# Reading a nanobody interface on GON01_06030, one replacement at a time

The target is the UPF0235 protein GON01_06030 from Sphingomonas.

Target sequence: MPAEPWSENADGLTLTVRVTPKASRTAIAGIVPLPDGRTALSIRLAAPPVEGAANAELAACLSKTLGIPKSAITLASGQTARVKTLRISGAFEALADQLRTTLER

Starting binder, a nanobody: QVQLQESGGGLVAAGGSLRLSCAASGNTFNILLMGWYRQAPGKERELVASIMDDGDAGYADSVKGRFTISRDNAKNTVYLAMASLKPEDTAVYYCAAVIRDSPRYSYNKGSLIDYWGQGTQVTVSS

Folding the sequences together gives this model.
Amino acid sequence: MPAEPWSENADGLTLTVRVTPKASRTAIAGIVPLPDGRTALSIRLAAPPVEGAANAELAACLSKTLGIPKSAITLASGQTARVKTLRISGAFEALADQLRTTLER
Amino acid sequence: QVQLQESGGGLVAAGGSLRLSCAASGNTFNILLMGWYRQAPGKERELVASIMDDGDAGYADSVKGRFTISRDNAKNTVYLAMASLKPEDTAVYYCAAVIRDSPRYSYNKGSLIDYWGQGTQVTVSS
Repeated sequence: MPAEPWSENADGLTLTVRVTPKASRTAIAGIVPLPDGRTALSIRLAAPPVEGAANAELAACLSKTLGIPKSAITLASGQTARVKTLRISGAFEALADQLRTTLER
Repeated sequence: QVQLQESGGGLVAAGGSLRLSCAASGNTFNILLMGWYRQAPGKERELVASIMDDGDAGYADSVKGRFTISRDNAKNTVYLAMASLKPEDTAVYYCAAVIRDSPRYSYNKGSLIDYWGQGTQVTVSS
């Protein structure tokens, strides 16, 4: 089985994402391998490849998908990179189950 | 649909070099990642090296510093330059491709690789 690109932390969930900007629409596109063998949640963003715009669209996408406020989503690393690490506050099992449900759709 | 065609395998003495090529054909616009996996007799298929469409590359620890992956997007071809080959590198080498819009909706899906080549044998003699 492929590893999940999320794990539990003290305040909820740590999520690894790989973003693709300048897409026709914003969408979660599944789990992809990274070149080093880790996995990431692949997310297409309908935003230009400008740091602030892409990060804002990413937060909006995840807020809508998980049914949580944007304030619960913090960029931990990857401000200017395509591979980003996010911290998401909340109940880990509920967040993880919602991500699994989204991917199974 | 994507088809992958490997070439460049063969027999080489320890310390030698080989260069593998994998040409992709079909609907190649959606290819996110291409890479090389290998399988020795009695062992599981393992990642060797892979490279994203933007050039970001990664390597297994066992080949770092000896192998280099590169990608020619105009030709939809990925290359694996293998140097300082060891008998332990003996395996069938498989080209692999991952597409952006793969229907990978189940967490329990076994493999993240969407397409495999048929493999090319690399044999490193002592």

Every structure and every verdict below is computed, not measured. Residues are counted sequentially along each chain.

## Round 1: D101E

The replacement at Asp101, in the binder's CDR3, is D101E. It outperforms the starting design in silico and becomes the running best. Asp101 forms a salt bridge with the target's Arg44, a strand residue. Glu101 keeps the negative charge on a side chain one carbon longer, yet in the model it makes only slight contact with Arg44. The contacts therefore don't explain the gain. What can be said is that the acid is preserved in a region where the target is positively charged.

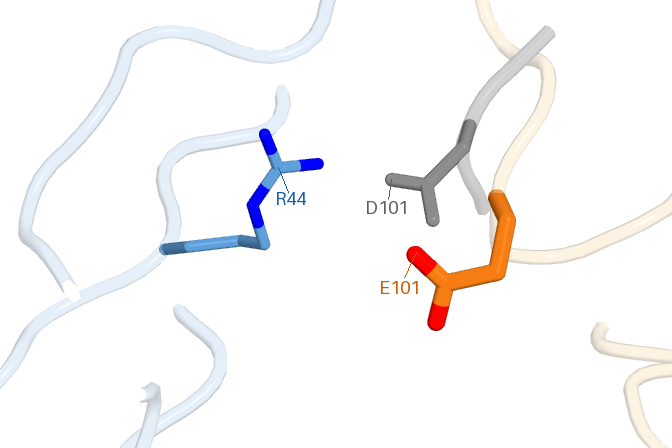
D101E beside the target's Arg44, with the old side chain in gray, the new one in orange and the target in blue. Only one of the repeated predictions is pictured each time, with dashes for its possible hydrogen bonds; only those that persist from model to model count as bonds in the text.

## Round 2: G110I

Further along CDR3, Gly110 is exchanged in G110I. Predicted binding is weaker, so glycine stays. Gly110 has no side chain and only grazes the target's Met1 and Pro2, at the start of its chain. Ile110, despite being much larger and greasy, holds no lasting contact with the target at all. Elsewhere, the side chain of the binder's Arg104 gains a hydrogen bond to the backbone of the target's Ile31, but that does not rescue the design. One possible reason is that a bulky residue restricts a loop that glycine leaves flexible.

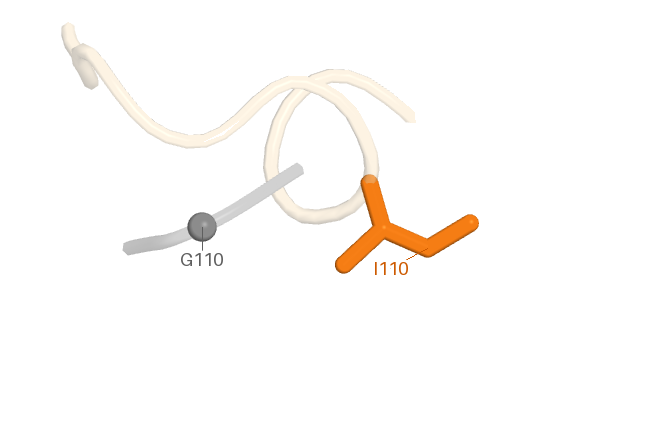
G110I, with the old binder laid onto the new pose and no target residue close enough to be drawn.

## Round 3: S106Y

The next replacement is S106Y, also in CDR3. It is predicted to be harmless, scoring level with the running best, which is left unchanged. Ser106 is small and polar and has no lasting contact with the target here. Tyr106 is large and aromatic, and it lies against Leu103 on one of the target's helices. That new contact between an aromatic ring and a greasy side chain looks attractive, but it brings no predicted gain. A likely reading is that it sits at the margin of the interface and adds little to what already holds the two proteins together.

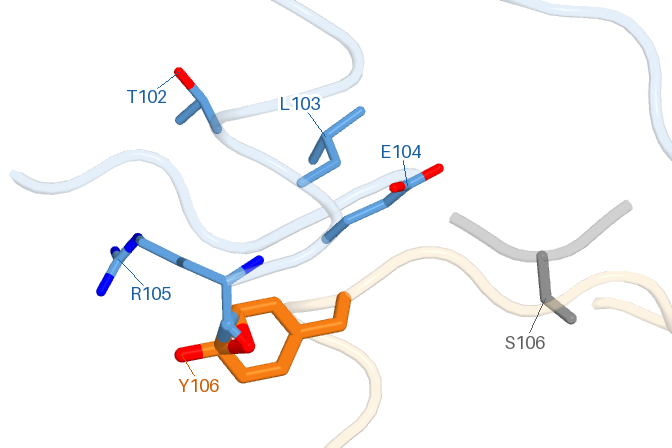
S106Y near the target's Thr102, Leu103, Glu104 and Arg105, with the old binder laid onto the new pose.

## Round 4: S50V

In CDR2, S50V swaps a small polar residue for a greasy one of similar size. The replacement is predicted to be highly damaging and is dropped. The side chain of Ser50 makes a hydrogen bond to the backbone of the target's Pro35. Valine has no polar group to do this, and Val50 only brushes Pro33 and Pro35. The whole pose shifts as well. The binder's Leu32, Leu33 and Leu47 pick up contacts with the target's Ala29, Val32 and Pro33 respectively, while Met52 and Asp56 leave Pro35 and Asp53 loses its salt bridge with Arg18. The loss of polarity probably contributes, though so much moves that it can't be singled out.

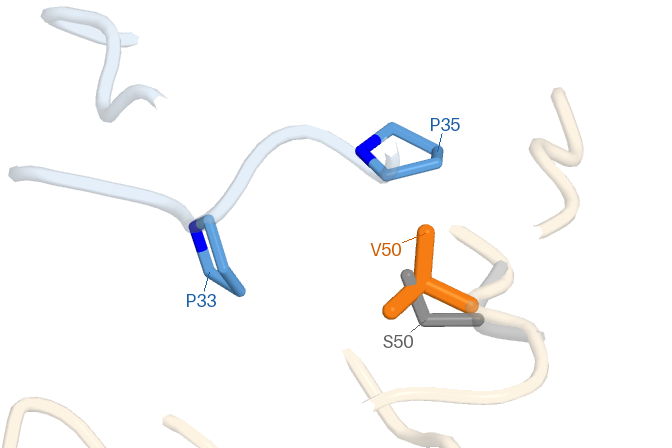
S50V beside the target's Pro33 and Pro35, with the old binder laid onto the new pose.

## Round 5: L33R/S111G

Two replacements arrive together: L33R in CDR1 and S111G in CDR3. The pair is expected to be a much weaker binder, and neither is kept. Before the change, Leu33 rests on the target's Pro33, and Ser111 makes slight contact with Pro2. Afterward, the model does not place either residue reliably, so no new contacts can be read from it. Putting a charged arginine where leucine met a proline is a plausible source of trouble, but the two changes were not tested apart, and S111G may share the blame.

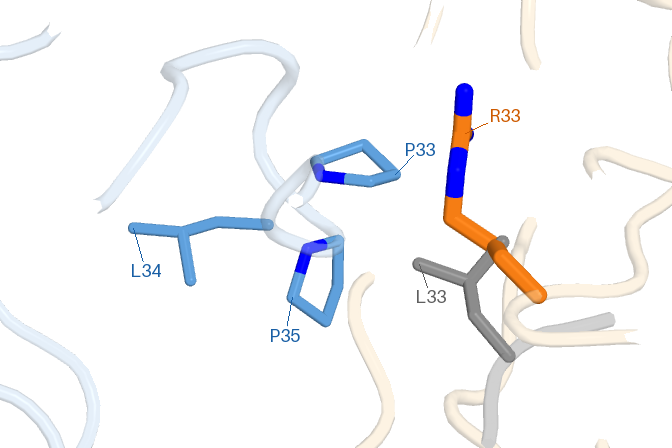
L33R near the target's Pro33, Leu34 and Pro35.

## Round 6: V98M/Y105R

Both replacements, V98M and Y105R, fall in CDR3. Together they underperform the running best in silico, and it stands. Val98 packs against the target's Pro33; the longer Met98 reaches the neighboring Val32 instead. Tyr105 has light contact with Leu103 and Glu104 on the target's helix, and Arg105 has none that lasts. The pose also shifts, bringing the binder's Arg104 onto Glu104 and its Tyr107 onto Ile31. The exchange of an aromatic residue for a charged one may cost some helix contact, but the result belongs to the pair.

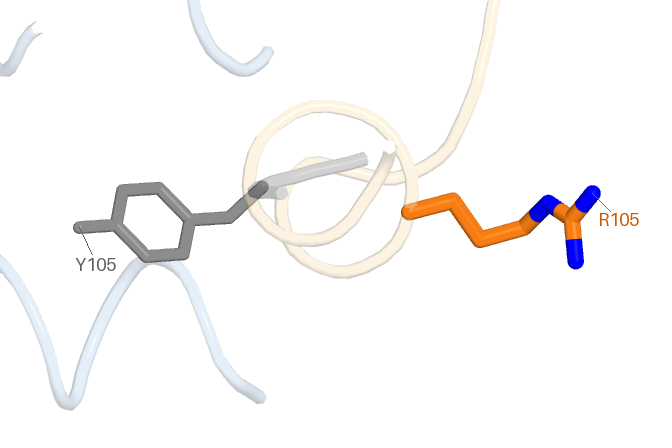
Y105R, with the old binder laid onto the new pose and no target residue close enough to be drawn.

## Round 7: L32A

L32A trims a CDR1 side chain down to a single methyl group. It is predicted to be very harmful, and leucine is retained. Leu32 sits against the target's Val32, greasy side chain to greasy side chain. Ala32 is too short to keep any lasting contact. Other losses follow: Asp53 gives up its salt bridge with Arg18, and Asp56 leaves Pro35. Leu33 now touches Pro35 and Tyr107 touches Glu104, without making up the difference. The simplest inference is that this spot needs greasy bulk to cover the target's valine.

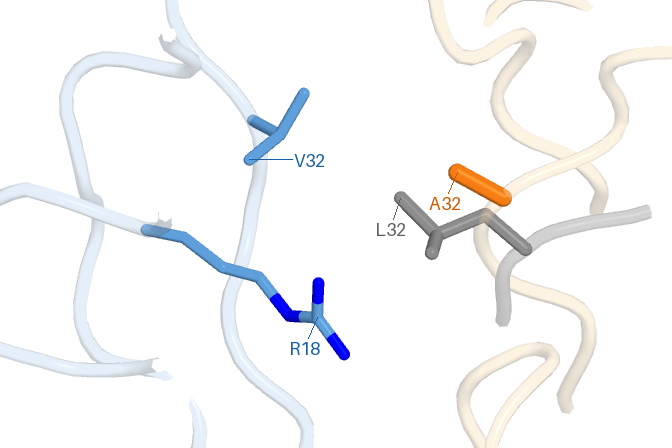
L32A beside the target's Arg18 and Val32.

## Round 8: M52L/A57T

Two CDR2 residues change in M52L/A57T. Predicted binding is weaker, and neither is carried forward. Met52 lies across the target's Arg18 and Pro35, whereas Leu52 keeps Arg18 but loses Pro35. Ala57 has only a slight touch on Pro35, and Thr57 loses even that. With a shift in pose, Asp56 leaves Pro35 too, so this side of the target ends up less covered. Leucine is shorter than methionine, which may explain part of the lost reach, but the separate shares of the two replacements are unknown.

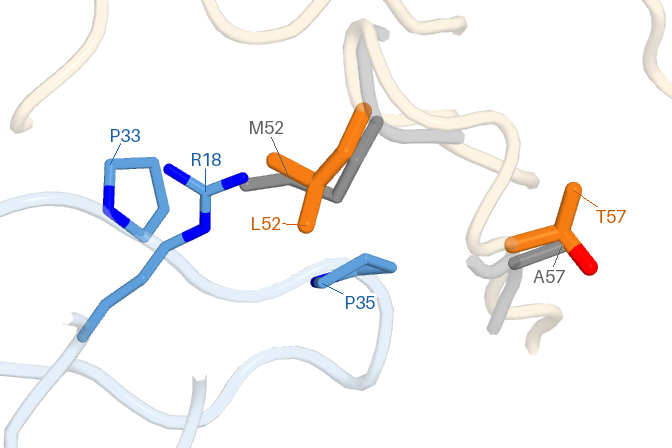
M52L/A57T near the target's Arg18, Pro33 and Pro35.

## Round 9: L33W

Position 33 in CDR1 comes up again, now as L33W. This version is expected to be a stronger binder, and it becomes the running best, carrying D101E and L33W. Leu33 touches only the target's Pro33. Trp33 covers both Val32 and Pro33, and its side chain makes a hydrogen bond to the backbone of Pro33. The pose shifts: Leu32 gains Ala29 and Ser42, and Leu47 gains Pro33. In exchange, Ser50 loses its hydrogen bond to Pro35, Met52 leaves Pro35, and Asp53 no longer pairs with Arg18. A large aromatic side chain that can also hydrogen-bond seems well suited to this proline-containing strand.

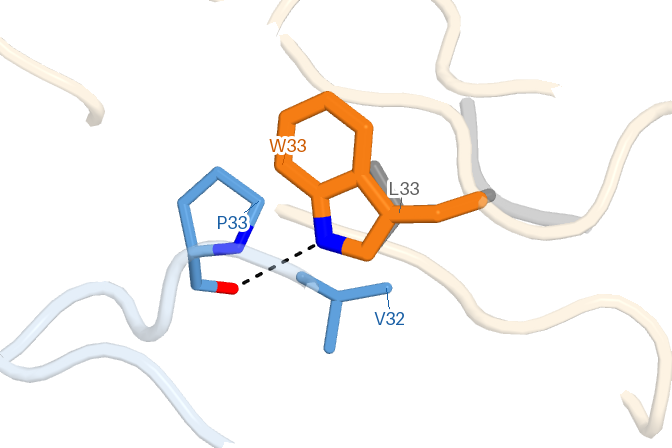
L33W against the target's Val32 and Pro33, with the old binder laid onto the new pose.

## Round 10: K109P

K109P replaces a long, charged CDR3 residue with a compact, rigid one. It is predicted to be tolerated, neither better nor worse, so the running best keeps its lysine. Lys109 has no lasting contact with the target. Pro109 only skims Ala3, in the loop near the start of the target chain. With so little contact on either side of the swap, a flat result is unsurprising.

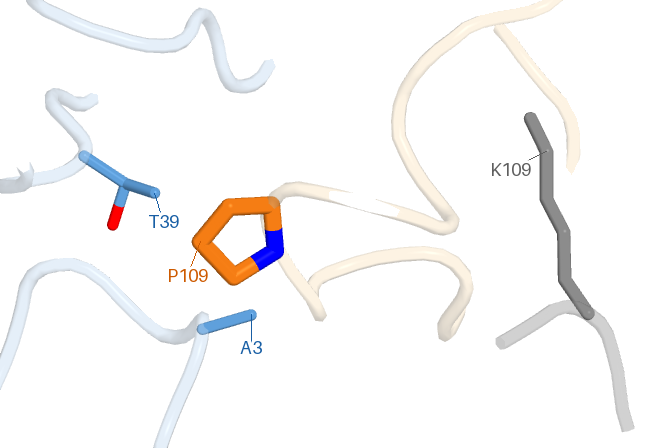
K109P near the target's Ala3 and Thr39, with the old binder laid onto the new pose.

## Round 11: Y59E/R100M

Y59E in CDR2 and R100M in CDR3 are made together. The pair is predicted to be advantageous, and both join D101E and L33W in the running best. Tyr59 and Glu59 alike have only slight contact with the target's Pro35. Arg100 sits close to the target's Arg44, two positive charges side by side; the uncharged Met100 lightly touches Ala29 and Arg44. Elsewhere, Glu101 now forms a salt bridge with Arg25, the backbone of Tyr105 hydrogen-bonds to Glu104, and Leu112 packs against Pro2. Relief of the repulsion between arginines is a reasonable partial explanation, but the gain can't be divided between the two replacements.

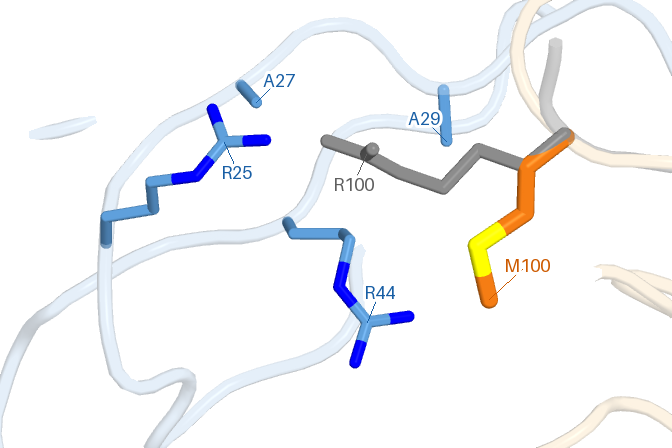
R100M near the target's Arg25, Ala27, Ala29 and Arg44.

## Round 12: D54N/Y105R

D54N in CDR2 is paired with a second appearance of Y105R in CDR3. The combination underperforms in silico and is set aside. Asp54 bridges to two target arginines, Arg18 and Arg82, and packs on Thr20. Asn54, almost the same size but uncharged, keeps only the threonine contact. Tyr105 is now well engaged, touching Met1, Glu4, Arg100, Leu103 and Glu104, with hydrogen bonds to Glu4 and, through its backbone, to Glu104. Arg105 retains a slight touch on Glu104. Asp56 gains a salt bridge with Arg82, which is not enough. Lost charge pairing and lost aromatic contact could both matter; the pair doesn't separate them.

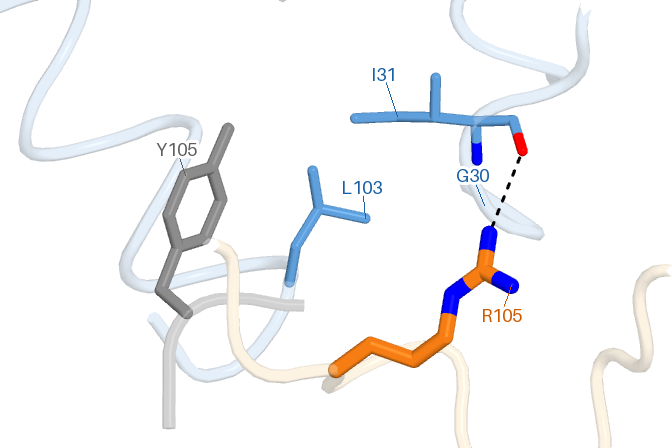
Y105R near the target's Gly30, Ile31 and Leu103, with the old binder laid onto the new pose.

## Round 13: I99L

I99L exchanges one greasy CDR3 residue for another of equal size but different shape. Predicted binding is weaker, and isoleucine remains. Ile99 has no lasting contact with the target, and Leu99 merely grazes Ala29. The visible losses are at its neighbors: the salt bridge from Glu101 to Arg25 and the backbone hydrogen bond from Tyr105 to Glu104. Ile99 may therefore matter by supporting the shape of the loop, but its own contacts do not show why.

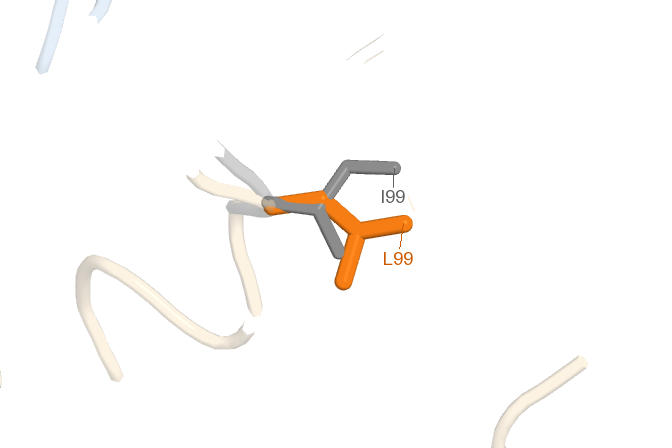
I99L, with no target residue close enough to be drawn.

## Round 14: V98T

Val98, on the same loop, becomes threonine in V98T. This is predicted to be severely damaging, and valine is kept. Val98 makes light contact with the target's Ile31, Val32 and Pro33. Thr98 is nearly the same size, but more polar, and it loses the proline. Glu101 also loses both its salt bridge with Arg25 and its backbone-to-backbone hydrogen bond with Ala29. As size hardly changes, the added polarity in greasy surroundings is the likelier problem.

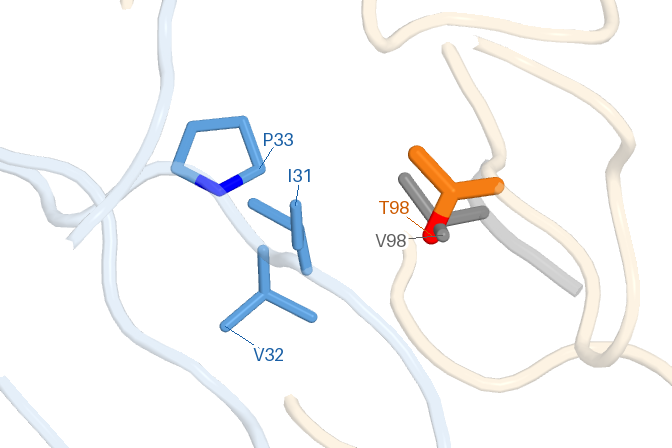
V98T beside the target's Ile31, Val32 and Pro33.

## Round 15: M52E

M52E puts an acid in CDR2, close to the target's Arg18. It is predicted to be harmful, and the running best is unchanged. Met52 spans Arg18 and Val32. Glu52 stays on Arg18 and adds a salt bridge to it, but gives up the valine, while the distant pairing of Glu101 with Arg25 disappears. Arg18 already has acidic partners in Asp54 and Asp56, so a further charge may add less than the greasy contact it displaces.

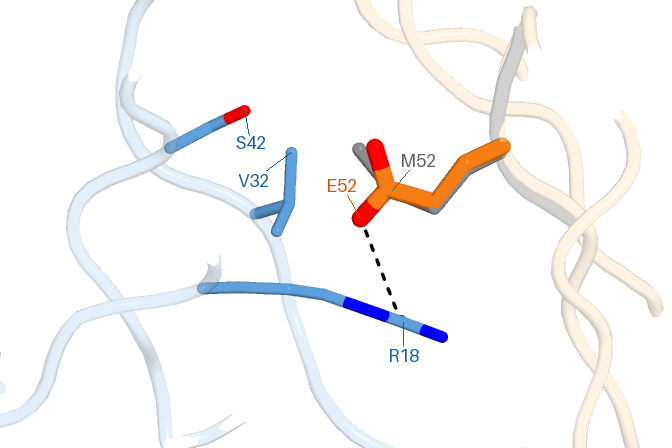
M52E near the target's Arg18, Val32 and Ser42.

## Round 16: L32V/D56H

L32V in CDR1 comes with D56H in CDR2. The double replacement is expected to be a weaker binder, and both original residues are restored. The binder's Leu32 covers the target's Ala29, Val32 and Ser42; the shorter valine reaches only the target's Val32. Asp56 forms a salt bridge with Arg18, while His56 just brushes Pro35. As the pose shifts, Met52 gains Leu34 and Pro35 and Asp53 pairs with Arg18, but Trp33 loses Val32 and its hydrogen bond to Pro33, and Leu47 loses Pro33. Less greasy bulk and a missing acid are both plausible causes, and they remain entangled.

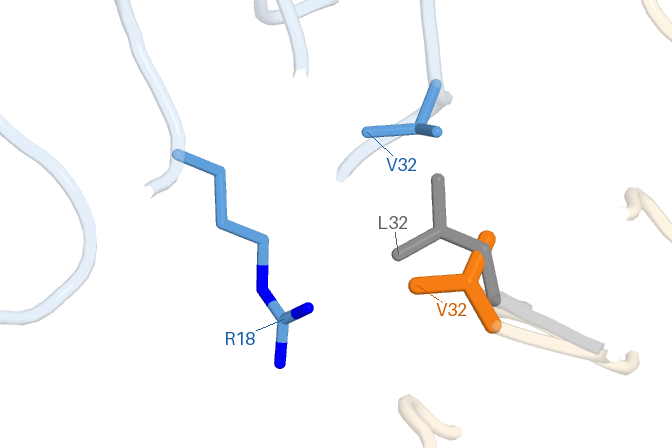
L32V near the target's Arg18 and Val32, with the old binder laid onto the new pose.

## Round 17: L112F

Near the end of CDR3, L112F trades a branched greasy residue for an aromatic one. It is predicted to be harmless, on a par with the running best, and is not adopted. Leu112 packs on the target's Pro2, Ile31, Pro33 and Thr39. Phe112 keeps all but Pro33 and adds Ala3 and Glu4. Ile113 takes over Pro33, while the backbone hydrogen bond from Tyr105 to Glu104 is lost. Gains and losses appear to balance, suggesting that this greasy patch accepts either shape.

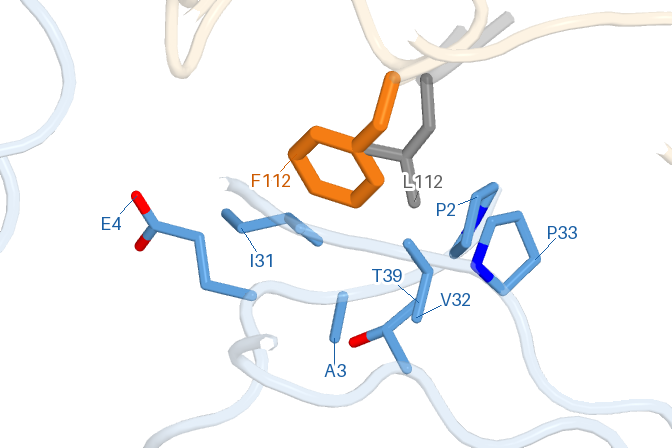
L112F among the target's Pro2, Ala3, Glu4, Ile31, Val32, Pro33 and Thr39.

## Round 18: S106D

Position 106 returns, this time as S106D. Predicted binding is far weaker, and serine stays. In the running best, Ser106 now hydrogen-bonds to the target's Glu104 through both its backbone and its side chain. Asp106 has no lasting contact with the target. Gone too are the salt bridge from Glu101 to Arg25, its backbone pairing with Ala29, and the backbone hydrogen bond from Tyr105 to Glu104. Repulsion between the new acid and the target's glutamate is the likely cause.

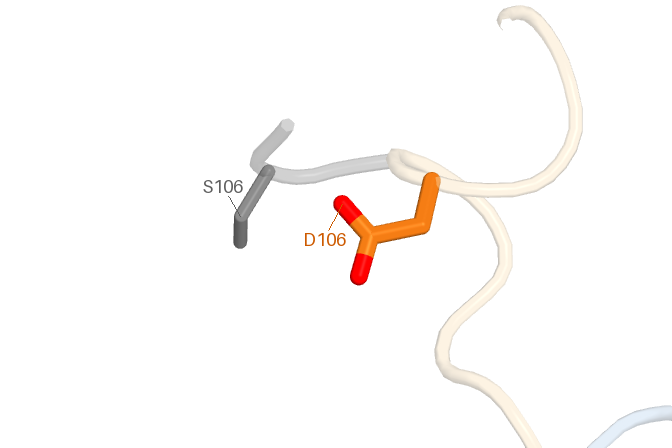
S106D, with the old binder laid onto the new pose and no target residue close enough to be drawn.

## Round 19: E59L

E59L removes the acid introduced earlier in CDR2. It underperforms the running best in silico, and glutamate is kept. Glu59 and Leu59 both touch the target's Pro35 only slightly, so direct contact doesn't explain the result. Asp56 no longer packs on Arg18, and Glu101 loses its salt bridge with Arg25. One possibility is that a negative charge here helps simply by facing a target surface rich in arginine.

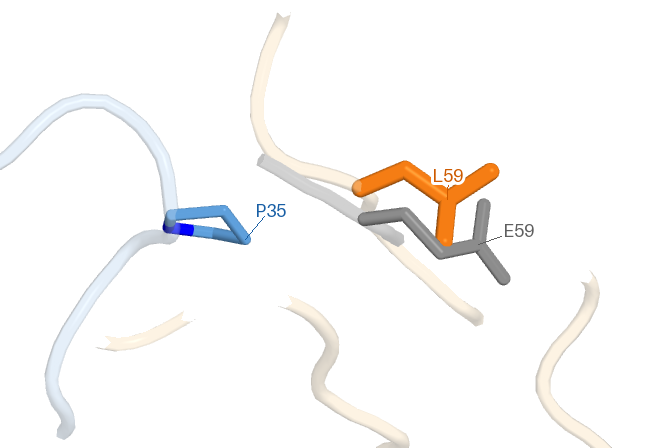
E59L beside the target's Pro35.

## The overall best

The best design carries D101E, L33W, Y59E and R100M, and its predicted binding is far stronger than that of the starting nanobody.

Best binder sequence: QVQLQESGGGLVAAGGSLRLSCAASGNTFNILWMGWYRQAPGKERELVASIMDDGDAGEADSVKGRFTISRDNAKNTVYLAMASLKPEDTAVYYCAAVIMESPRYSYNKGSLIDYWGQGTQVTVSS

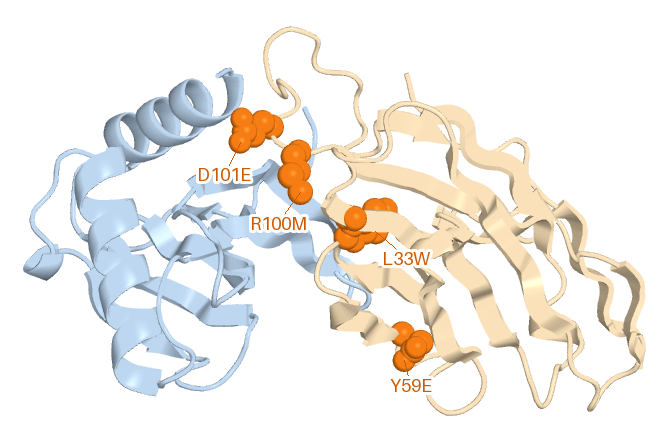
The whole complex, with the target in pale blue, the binder in pale orange and the side chains that differ from the start as orange spheres.

## What this target wants from a binder

The predictions favor a greasy center flanked by acids. At the center is the target strand running from Ala29 to Leu34. Position 32 of the binder wants leucine: alanine fares far worse, and valine fares worse in company with D56H. Position 33 favors tryptophan, while arginine does badly alongside S111G. Position 98 favors valine over threonine, and position 112 accepts leucine or phenylalanine. Met52 is best left alone, since glutamate is predicted to be worse, as is leucine when joined by A57T.

Around this center, the target's Arg18, Arg25, Arg44 and Arg82 call for negative charge. Asp53, Asp54, Asp56 and Glu101 all pair with them in the best design. Glutamate is favored over aspartate at 101 and over leucine at 59. The evidence for Asp54 and Asp56 is less direct, because each was changed only alongside another residue. Removing the binder's own arginine at 100 may help for the same reason, though it came with Y59E.

The target's helix, around Leu103 and Glu104, asks for something different. Tyr105 appears worth keeping, as both designs with arginine there were predicted to be worse, each with a second change. Position 106 should not carry an acid so near Glu104; serine suits it, and tyrosine was neutral in an earlier background.

Finally, some positions matter beyond their visible contacts. Gly110 and Ile99 touch the target little or not at all, yet changing either is predicted to hurt. Ser50 also looks sensitive, although its hydrogen bond to Pro35 is absent from the best design, so the reason is unsettled.